# Side Chains at the Interface of a Minibinder and Ribosome-Binding Factor A

The target was ribosome-binding factor A from Fretibacterium.

Target sequence: MGTFRMARINKQLQREISFLLAQRIKNDSVKSAIITGVDCSRDLERARVFFTSLVPEEREALLEELQSVKGPLRAMLGQVLRLRHIPSLEFAVDVSTDYGGHIDDILHRLGMDPKLPSDAGTEENYGEEDDDGNDA

Starting binder sequence: SEEELSPEEREALEERIAKVKYRQAFDRFEENPKVDPKQAIAALYNIAANYSDDLDADEAKEMLQAYAKLYQRLEEKRKAAQ

Predicted complex (target, then binder):
Amino acid sequence: MGTFRMARINKQLQREISFLLAQRIKNDSVKSAIITGVDCSRDLERARVFFTSLVPEEREALLEELQSVKGPLRAMLGQVLRLRHIPSLEFAVDVSTDYGGHIDDILHRLGMDPKLPSDAGTEENYGEEDDDGNDA
Amino acid sequence: SEEELSPEEREALEERIAKVKYRQAFDRFEENPKVDPKQAIAALYNIAANYSDDLDADEAKEMLQAYAKLYQRLEEKRKAAQ
């Protein structure tokens, strides 16, 4: 079974679920959910849907609201997706404070890696330079 | 009342949703000095990814620059709140 197929299904589920929660589900509380990932089983029987919220204290209540709309949400997914079977959904709070290396990679490319030297530090791979920061 | 959306209408609606949710999240994270910057950036990134089928290089670059600026502001607020 190709990993690209499952990754595509997971991404498609994530986008469709986010859209339906924002635009089609009548429960306003679920509009605050930010889906962070979907992990669908290879047999398409179950999908774990990870989420977070803007307010950490609301995450457990939001979990209950999301669980209450699983049925309507799955039915709507069946209308818009062309999968042979629509998985049952299980919502889980994303408790990771590190979304893997992706966010760290983004920050590193923008020069925000905390391992970088201070403004008086040395540069990588450039040999000796005037590395004493000027006193301004 | 919800009507069936054409692909173009769906894409335009998703773009508007992303902009609104991004602004709302950005403002809420910026107002709260105790927010974990990595979580805020991940949430903003996922808002964009959840409502966009396609990010070209220019949009991705602008999004990354906005995330970097938000990260710096949140870190400054966290340090000031200590």
């Amino acid at each position: 079974m190709g990993t690209f197929r499952m990754a595509r299904i997971n991404k498609q589920l994530q986008r469709e679920i986010s859209f339906l929660l924002a635009q089609r589900i009548k429960n306003d509380s679920v509009k605050s959910a930010i889906i962070t990932g979907v992990d669908c089983s290879r047999d398409l029987e179950r999908a774990r849907v990870f989420f977070t919220s803007l307010v950490p204290e609301e995450r457990e209540a939001l979990l209950e609201e999301l669980q209450s709309v699983k049925g309507p949400l799955r039915a709507m997914l069946g209308q818009v997706l062309r999968l042979r079977h629509i998985p049952s959904l299980e919502f889980a709070v994303d408790v990771s404070t590190d979304y893997g290396g992706h966010i760290d990679d983004i920050l590193h490319r923008l020069g925000m890696d905390p391992k970088l030297p201070s403004d008086a530090g040395t540069e990588e791979n450039y040999g000796e330079e005037d590395d004493d920061g000027n006193d301004a | 009342s919800e009507e069936e959306l054409s692909p173009e209408e769906r894409e335009a609606l998703e773009e508007r949703i992303a902009k609104v949710k991004y602004r709302q999240a950005f403002d809420r994270f910026e107002e709260n000095p105790k927010v974990d910057p990595k979580q805020a950036i991940a949430a903003l990134y996922n808002i964009a990814a959840n409502y966009s089928d396609d990010l070209d290089a220019d949009e991705a670059k602008e999004m990354l620059q906005a995330y970097a600026k938000l990260y710096q502001r949140l870190e400054e607020k966290r340090k000031a709140a200590q």

All structures and binding outcomes described here were predicted by computation, not measured.

## Helix 2 and its neighbours on the target

The first mutant carried Gln39→His in binder helix 2, where glutamine had only grazed target Arg59, Ser96 and Thr97. With this substitution, predicted binding weakened relative to the starting design, which remained the baseline. The mutant had no reliable pose, so its contacts offered no explanation.

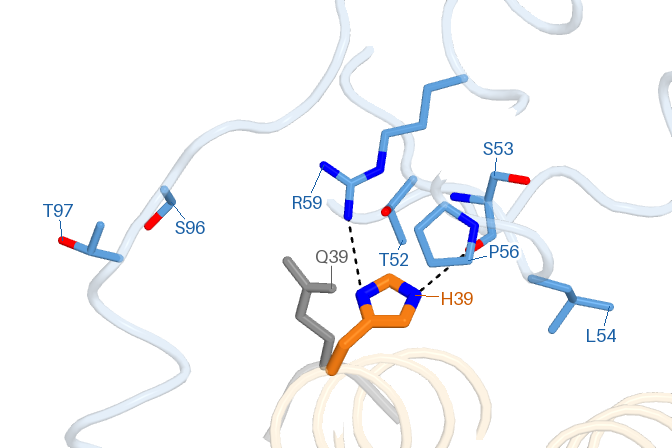
Gln39→His near target Arg59, Ser96 and Thr97, with the old side chain gray, the new one orange and target residues blue. In every panel, a dashed line is a polar contact in that particular model; the text counts only contacts that most of the models share.

Asn46→Phe replaced a helix 2 residue that lay against target Thr36. The mutant was predicted to bind more strongly and became the baseline. Phenylalanine kept Thr36 and also reached target Tyr99, although binder Ile41 lost target Ile103. The ring probably covered more nonpolar surface than the small amide could.

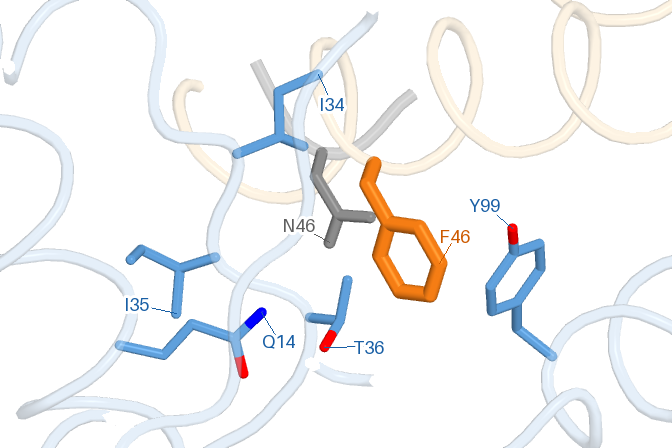
Asn46→Phe beside target Ile34, Thr36 and Tyr99.

Lys38→Arg altered a helix 2 residue that formed a salt bridge with target Asp104. The binder bearing it engaged the target far less tightly in the model, and lysine stayed. No dependable pose emerged, even though the positive charge was conserved.

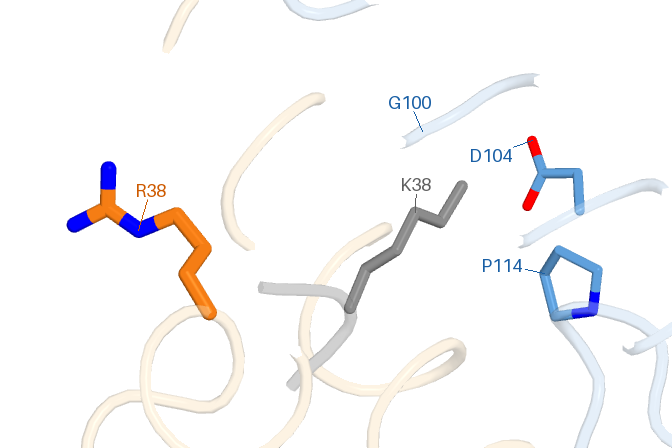
Lys38→Arg, laid onto the earlier pose, near target Gly100 and Asp104.

## The patch around target Leu54

In helix 1, Arg28→Tyr changed a residue resting on target Leu54 and Val55. The swap yielded a stronger predicted binder, which became the baseline. Tyrosine kept both partners, and the backbone of binder Asn50 gained a hydrogen bond to target Arg15. An aromatic face probably suited these aliphatic side chains better than a flexible, charged one.

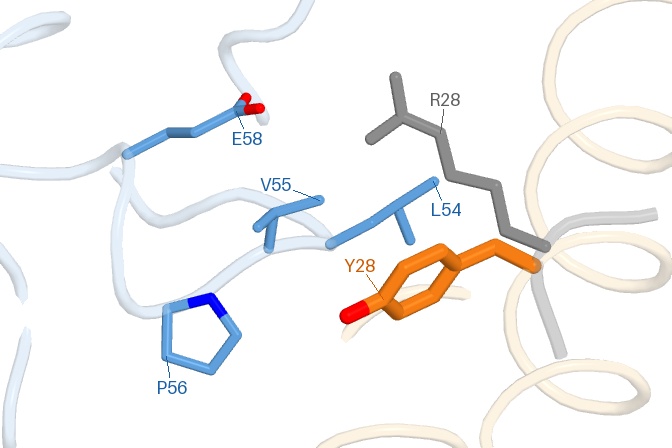
Arg28→Tyr beside target Leu54 and Val55.

The next mutant combined Leu13→Glu in helix 1 with Gln39→His and Ala43→Tyr in helix 2. Leucine had packed against target Phe19 and Gln23, while the glutamine skimmed target Arg59 and the alanine target Ile34 and Leu54. The outcome was a predicted gain in binding, and all three were carried forward.

The pose shifted, with Glu13 retaining target Phe19, His39 meeting target Tyr99, and Tyr43 spreading across target Ile34, Thr52, Ser53 and Leu54. Tyrosine plausibly filled space that alanine left empty, but no substitution could be credited alone. His39, unfavorable by itself earlier, was at least tolerated in this setting.

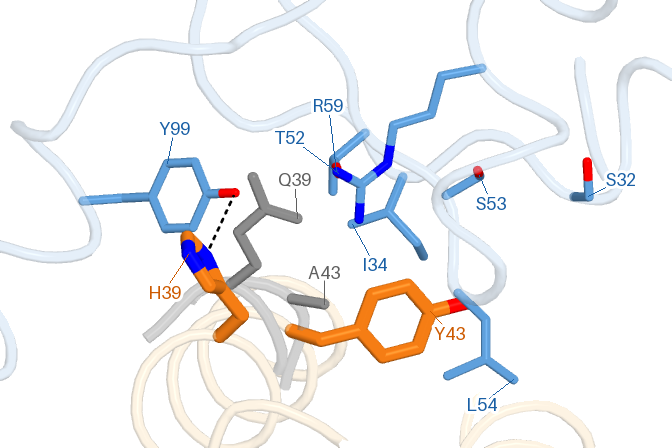
Ala43→Tyr and Gln39→His among target Ile34, Thr52, Ser53, Leu54 and Tyr99.

Ala25→Trp enlarged a helix 1 residue that touched target Leu54. When it was applied, modelled binding weakened greatly, and alanine was retained. No credible pose was found; the indole may have been too bulky for the space.

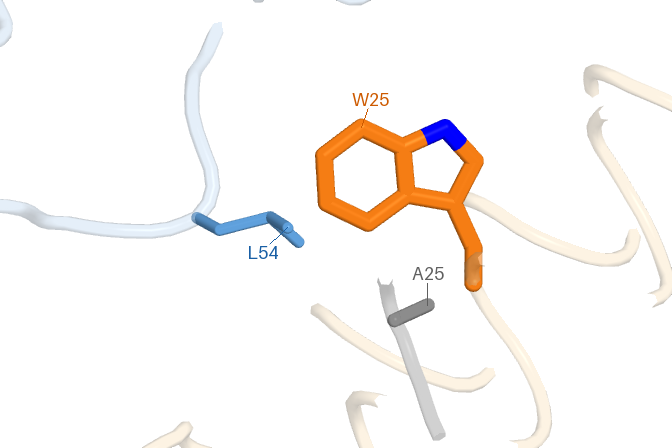
Ala25→Trp next to target Leu54.

## The surface around target Ser18 and Ile34

Glu14→Thr and Asn50→Val came together. In helix 1, glutamate had paired with target Arg15 and packed against Phe19. In helix 2, asparagine had hydrogen-bonded to target Gln14, Ser18 and the Ile35 backbone. This mutant was predicted to bind much less strongly than the baseline and was discarded.

In a shifted pose, Thr14 hardly reached target Phe19, and Val50 merely leaned on target Gln14. Losing the salt bridge, the hydrogen bonds or both could account for the decline.

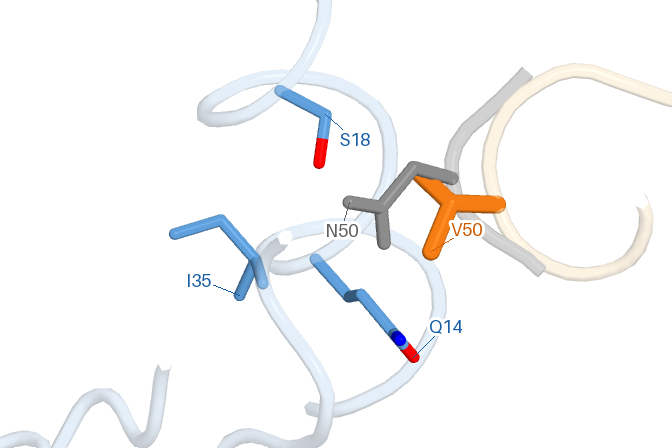
Asn50→Val, with the old binder laid onto the new pose, near target Gln14, Ser18 and Ile35.

Ile47→Phe replaced a helix 2 residue in faint contact with target Ile34. The resulting binder was predicted to hold the target far less tightly and was set aside. Phenylalanine did pack against Ile34, but binder Lys21 lost that contact, and binder Asn50 lost its hydrogen bond to target Ser18. The ring apparently gained its contact at its neighbours' expense.

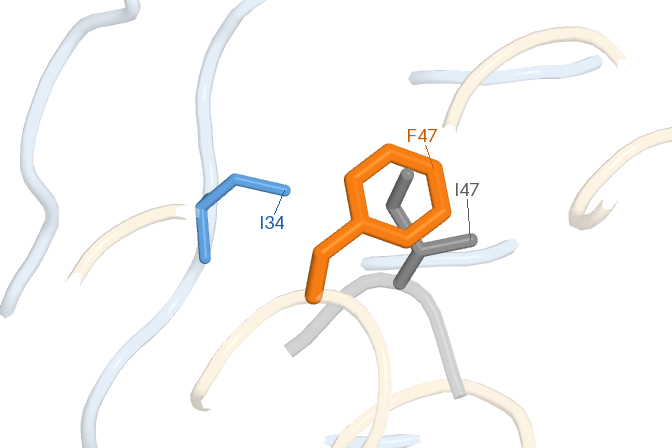
Ile47→Phe beside target Ile34.

Phe46→Gly removed the ring lying against target Thr36 and Tyr99. This produced a weaker predicted binder, so phenylalanine stayed. Glycine scarcely touched target Ile34 and Tyr99. Together with the earlier asparagine comparison, this suggested that the site rewarded a large nonpolar side chain, though glycine may also have loosened the helix.

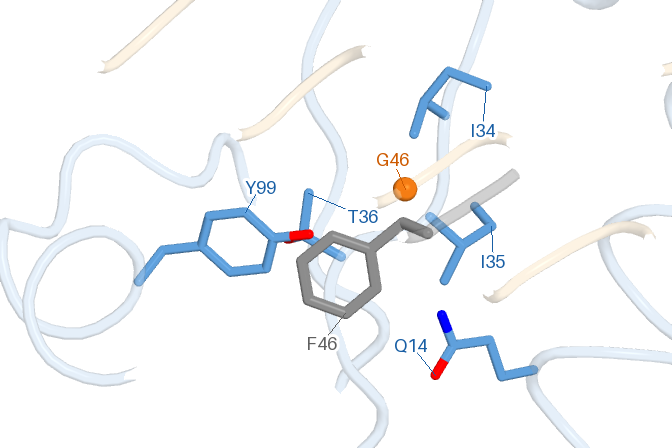
Phe46→Gly near target Ile34, Thr36 and Tyr99.

Lys21→Asn shortened a helix 1 residue that hydrogen-bonded to the backbone of target Lys31 and lay along target Ile34. The result was a large loss of predicted binding, and lysine was kept. The mutant had no trustworthy pose; asparagine presumably lacked the reach to make both contacts.

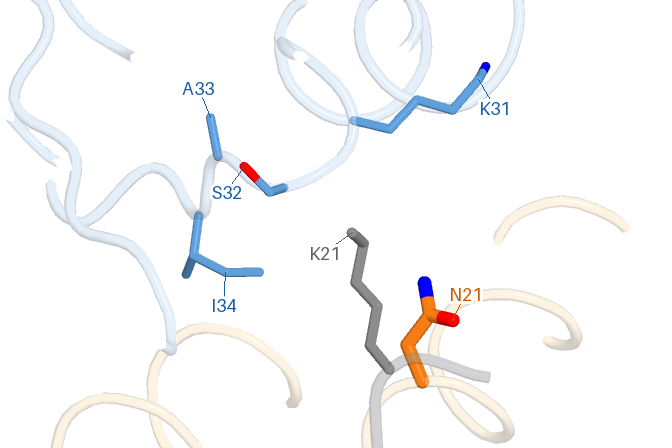
Lys21→Asn, laid onto the earlier pose, near target Lys31 and Ile34.

## The periphery of the interface

Ser1→Gly at the amino terminus and Val20→Arg in helix 1 changed residues without steady target contacts. When both were applied, predicted binding strengthened, and the pair entered the baseline. Gly1 only brushed target Gln79, Arg20 found no lasting partner, and binder His39 gained packing against target Pro56. These small changes did not clearly explain the gain.

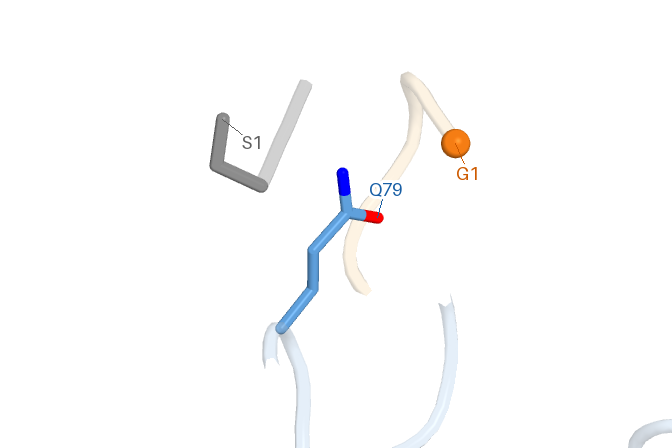
Ser1→Gly, with the old binder laid onto the new pose, near target Gln79.

Glu2→Pro altered a loop residue with no steady partner, while Lys61→Met altered a helix 3 residue resting on target Met112. The mutant was predicted to bind about as strongly as the baseline, which was retained. Pro2 stayed free, and Met61 just grazed target Arg109 and Leu110. New helix 2 packing against target Ile103, Ile106 and Leu107 brought no net benefit.

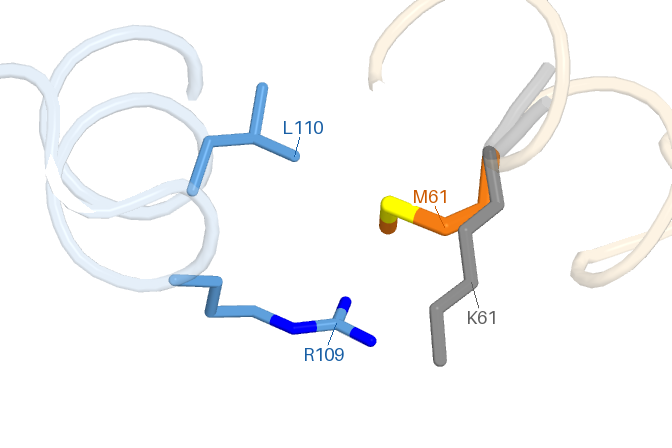
Lys61→Met, with the old binder laid onto the new pose, near target Arg109 and Leu110.

## Helix 2 and the adjoining loop

Ala42→Gly removed a methyl group that sat against target Thr97. The binder bearing it engaged the target less tightly in the model, so alanine remained. Glycine made only glancing contact with target Tyr99 and Ile103. Lost packing and a more flexible helix were both plausible causes.

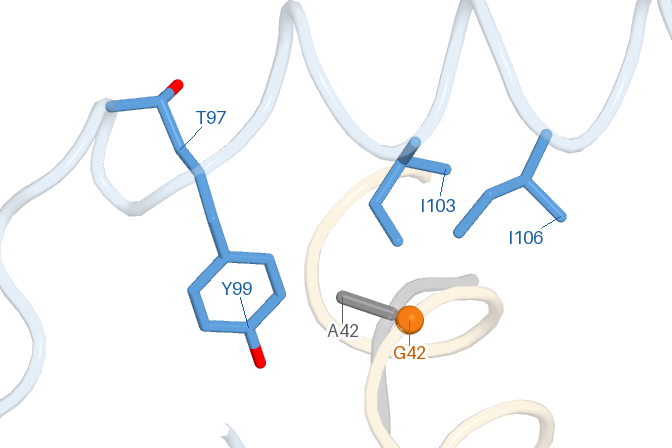
Ala42→Gly near target Thr97, Tyr99 and Ile103.

Glu3→Trp, Ala49→Tyr and Tyr51→Glu were made together. Glu3 had lightly touched target Arg24, and Ala49 target Gln14 and Arg15. Tyr51, in the loop after helix 2, had packed against target Ser18 and Ala22 and hydrogen-bonded to the Ser18 backbone. The swaps gave a far weaker predicted binder and were dropped.

The pose moved, none of the new side chains held a steady contact, and binder Asn50 lost target Ser18. Removing Tyr51 was a likely cause, although it was not tested alone.

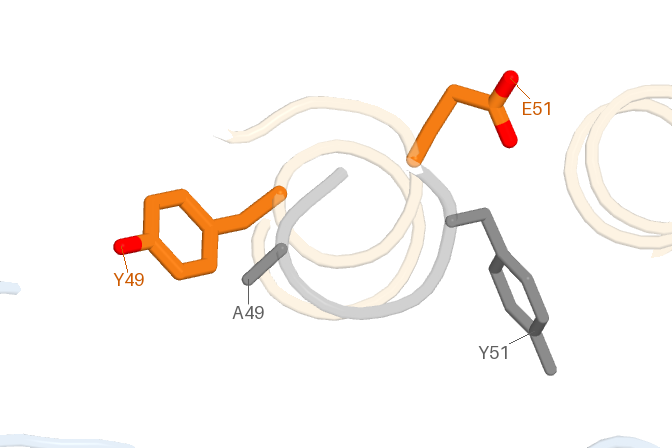
Tyr51→Glu and Ala49→Tyr, with the old binder laid onto the new pose and no target residue close enough to be drawn.

Lys38→Arg was then paired with Tyr71→Ile. Lysine by now packed against target Tyr99, Gly100 and Ile103, while Tyr71, in helix 3, had no steady target contact. The outcome was a loss of predicted binding, and neither was kept.

Ile71 stayed clear of the target. Arg38 formed a salt bridge with target Asp104 and a hydrogen bond to the Gly100 backbone, but binder His39 lost its backbone partners, target Ser53 and Leu54, along with Pro56. The new polar contacts apparently did not repay the lost ones.

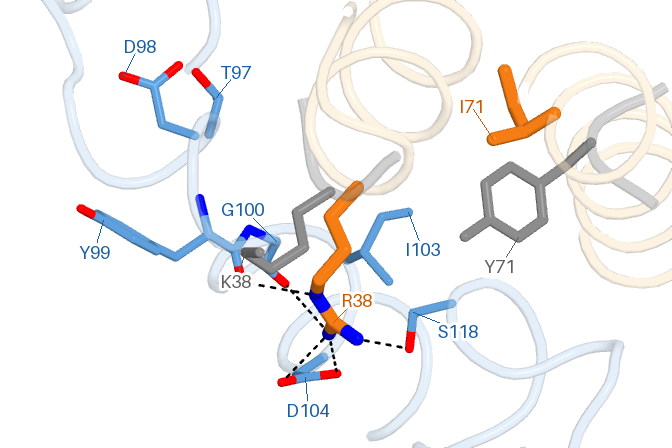
Lys38→Arg and Tyr71→Ile, with target Tyr99, Gly100, Ile103 and Asp104 drawn.

Another mutant joined Lys38→Arg to Glu3→Ala, changing both the lysine on target Tyr99, Gly100 and Ile103 and the glutamate that skimmed target Arg24. With these applied, modelled binding weakened, and the baseline stood. Ala3 still grazed Arg24, while Arg38 only brushed lysine's former partners and target Asp98. Every mutant containing Arg38 had fared worse, suggesting that its broad guanidinium fitted less well than lysine's slender chain.

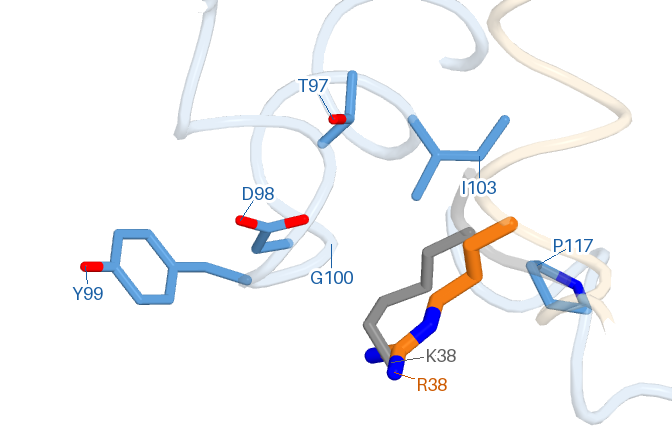
Lys38→Arg near target Asp98, Tyr99, Gly100 and Ile103.

Ile47→Val and Ala49→Ile changed helix 2 residues that lightly touched target Ile34 and target Gln14 and Arg15, respectively. The mutant was predicted to bind less strongly and was not adopted. Val47 packed against Ile34, and Ile49 remained marginal. The contacts did not explain the loss, though both valine and isoleucine favor helices less than alanine does.

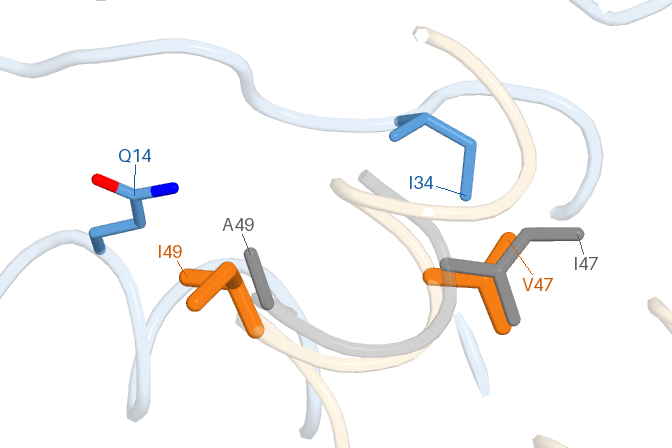
Ala49→Ile and Ile47→Val near target Gln14 and Ile34.

Ala25→Val, Tyr28→Trp and Lys38→Glu were combined. Alanine had grazed target Leu54, tyrosine had covered target Leu54 and Val55, and lysine had rested on target Tyr99, Gly100 and Ile103. This binder engaged the target less tightly in the prediction and was rejected.

Val25 and Trp28 both packed against Leu54, but the Val55 contact disappeared and binder Phe29 lost Leu54. Glu38 kept only Ile103. Crowding around Leu54 or a negative charge near target Asp104 could have been responsible.

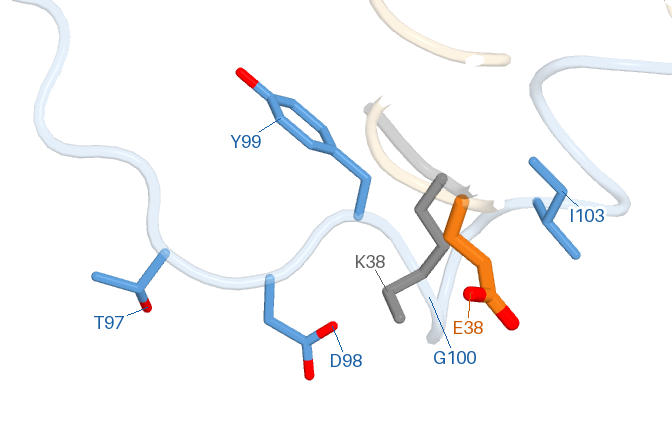
Lys38→Glu near target Asp98, Tyr99, Gly100 and Ile103.

## The complete interface

The best design carried Ser1→Gly, Leu13→Glu, Val20→Arg, Arg28→Tyr, Gln39→His, Ala43→Tyr and Asn46→Phe. It had a confidently modelled interface and was predicted to bind far better than the starting design.

Final binder sequence: GEEELSPEEREAEEERIAKRKYRQAFDYFEENPKVDPKHAIAYLYFIAANYSDDLDADEAKEMLQAYAKLYQRLEEKRKAAQ

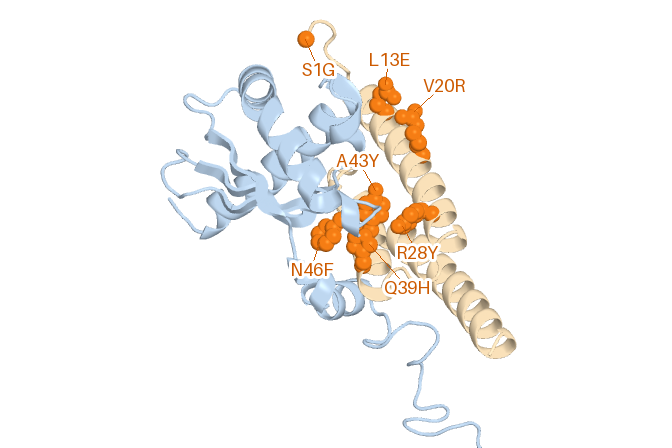
The whole final complex, with the target pale blue, the binder pale orange and side chains that differ from the start as orange spheres.

The predictions favored aromatic side chains on the target's exposed nonpolar patches: binder Phe46 on target Ile34, Thr36 and His102, and binder Tyr28 on target Leu54 and Val55. Binder Tyr43, bridging target Ile34 and Leu54, fitted this pattern but was never tested alone. In the final model, binder helix 1 also covered target Phe19, and helix 3 met target Leu110 and Met112.

The favored polar contacts depended on reach and shape. Binder Lys21 extended to the target Lys31 backbone, and binder Lys38 lay along target Tyr99, Gly100 and Ile103. Less certainly, because they were changed only in combination, the models favored an acid at binder position 14 for target Arg15, and binder Asn50 and Tyr51 for hydrogen bonding around target Ser18.

The predictions argued against bulky rings at binder positions 25 and 47, glycine at 42 and 46, asparagine at 21 and arginine at 38. Added bulk was favored where it covered open surface while leaving the neighbouring hydrogen bonds intact.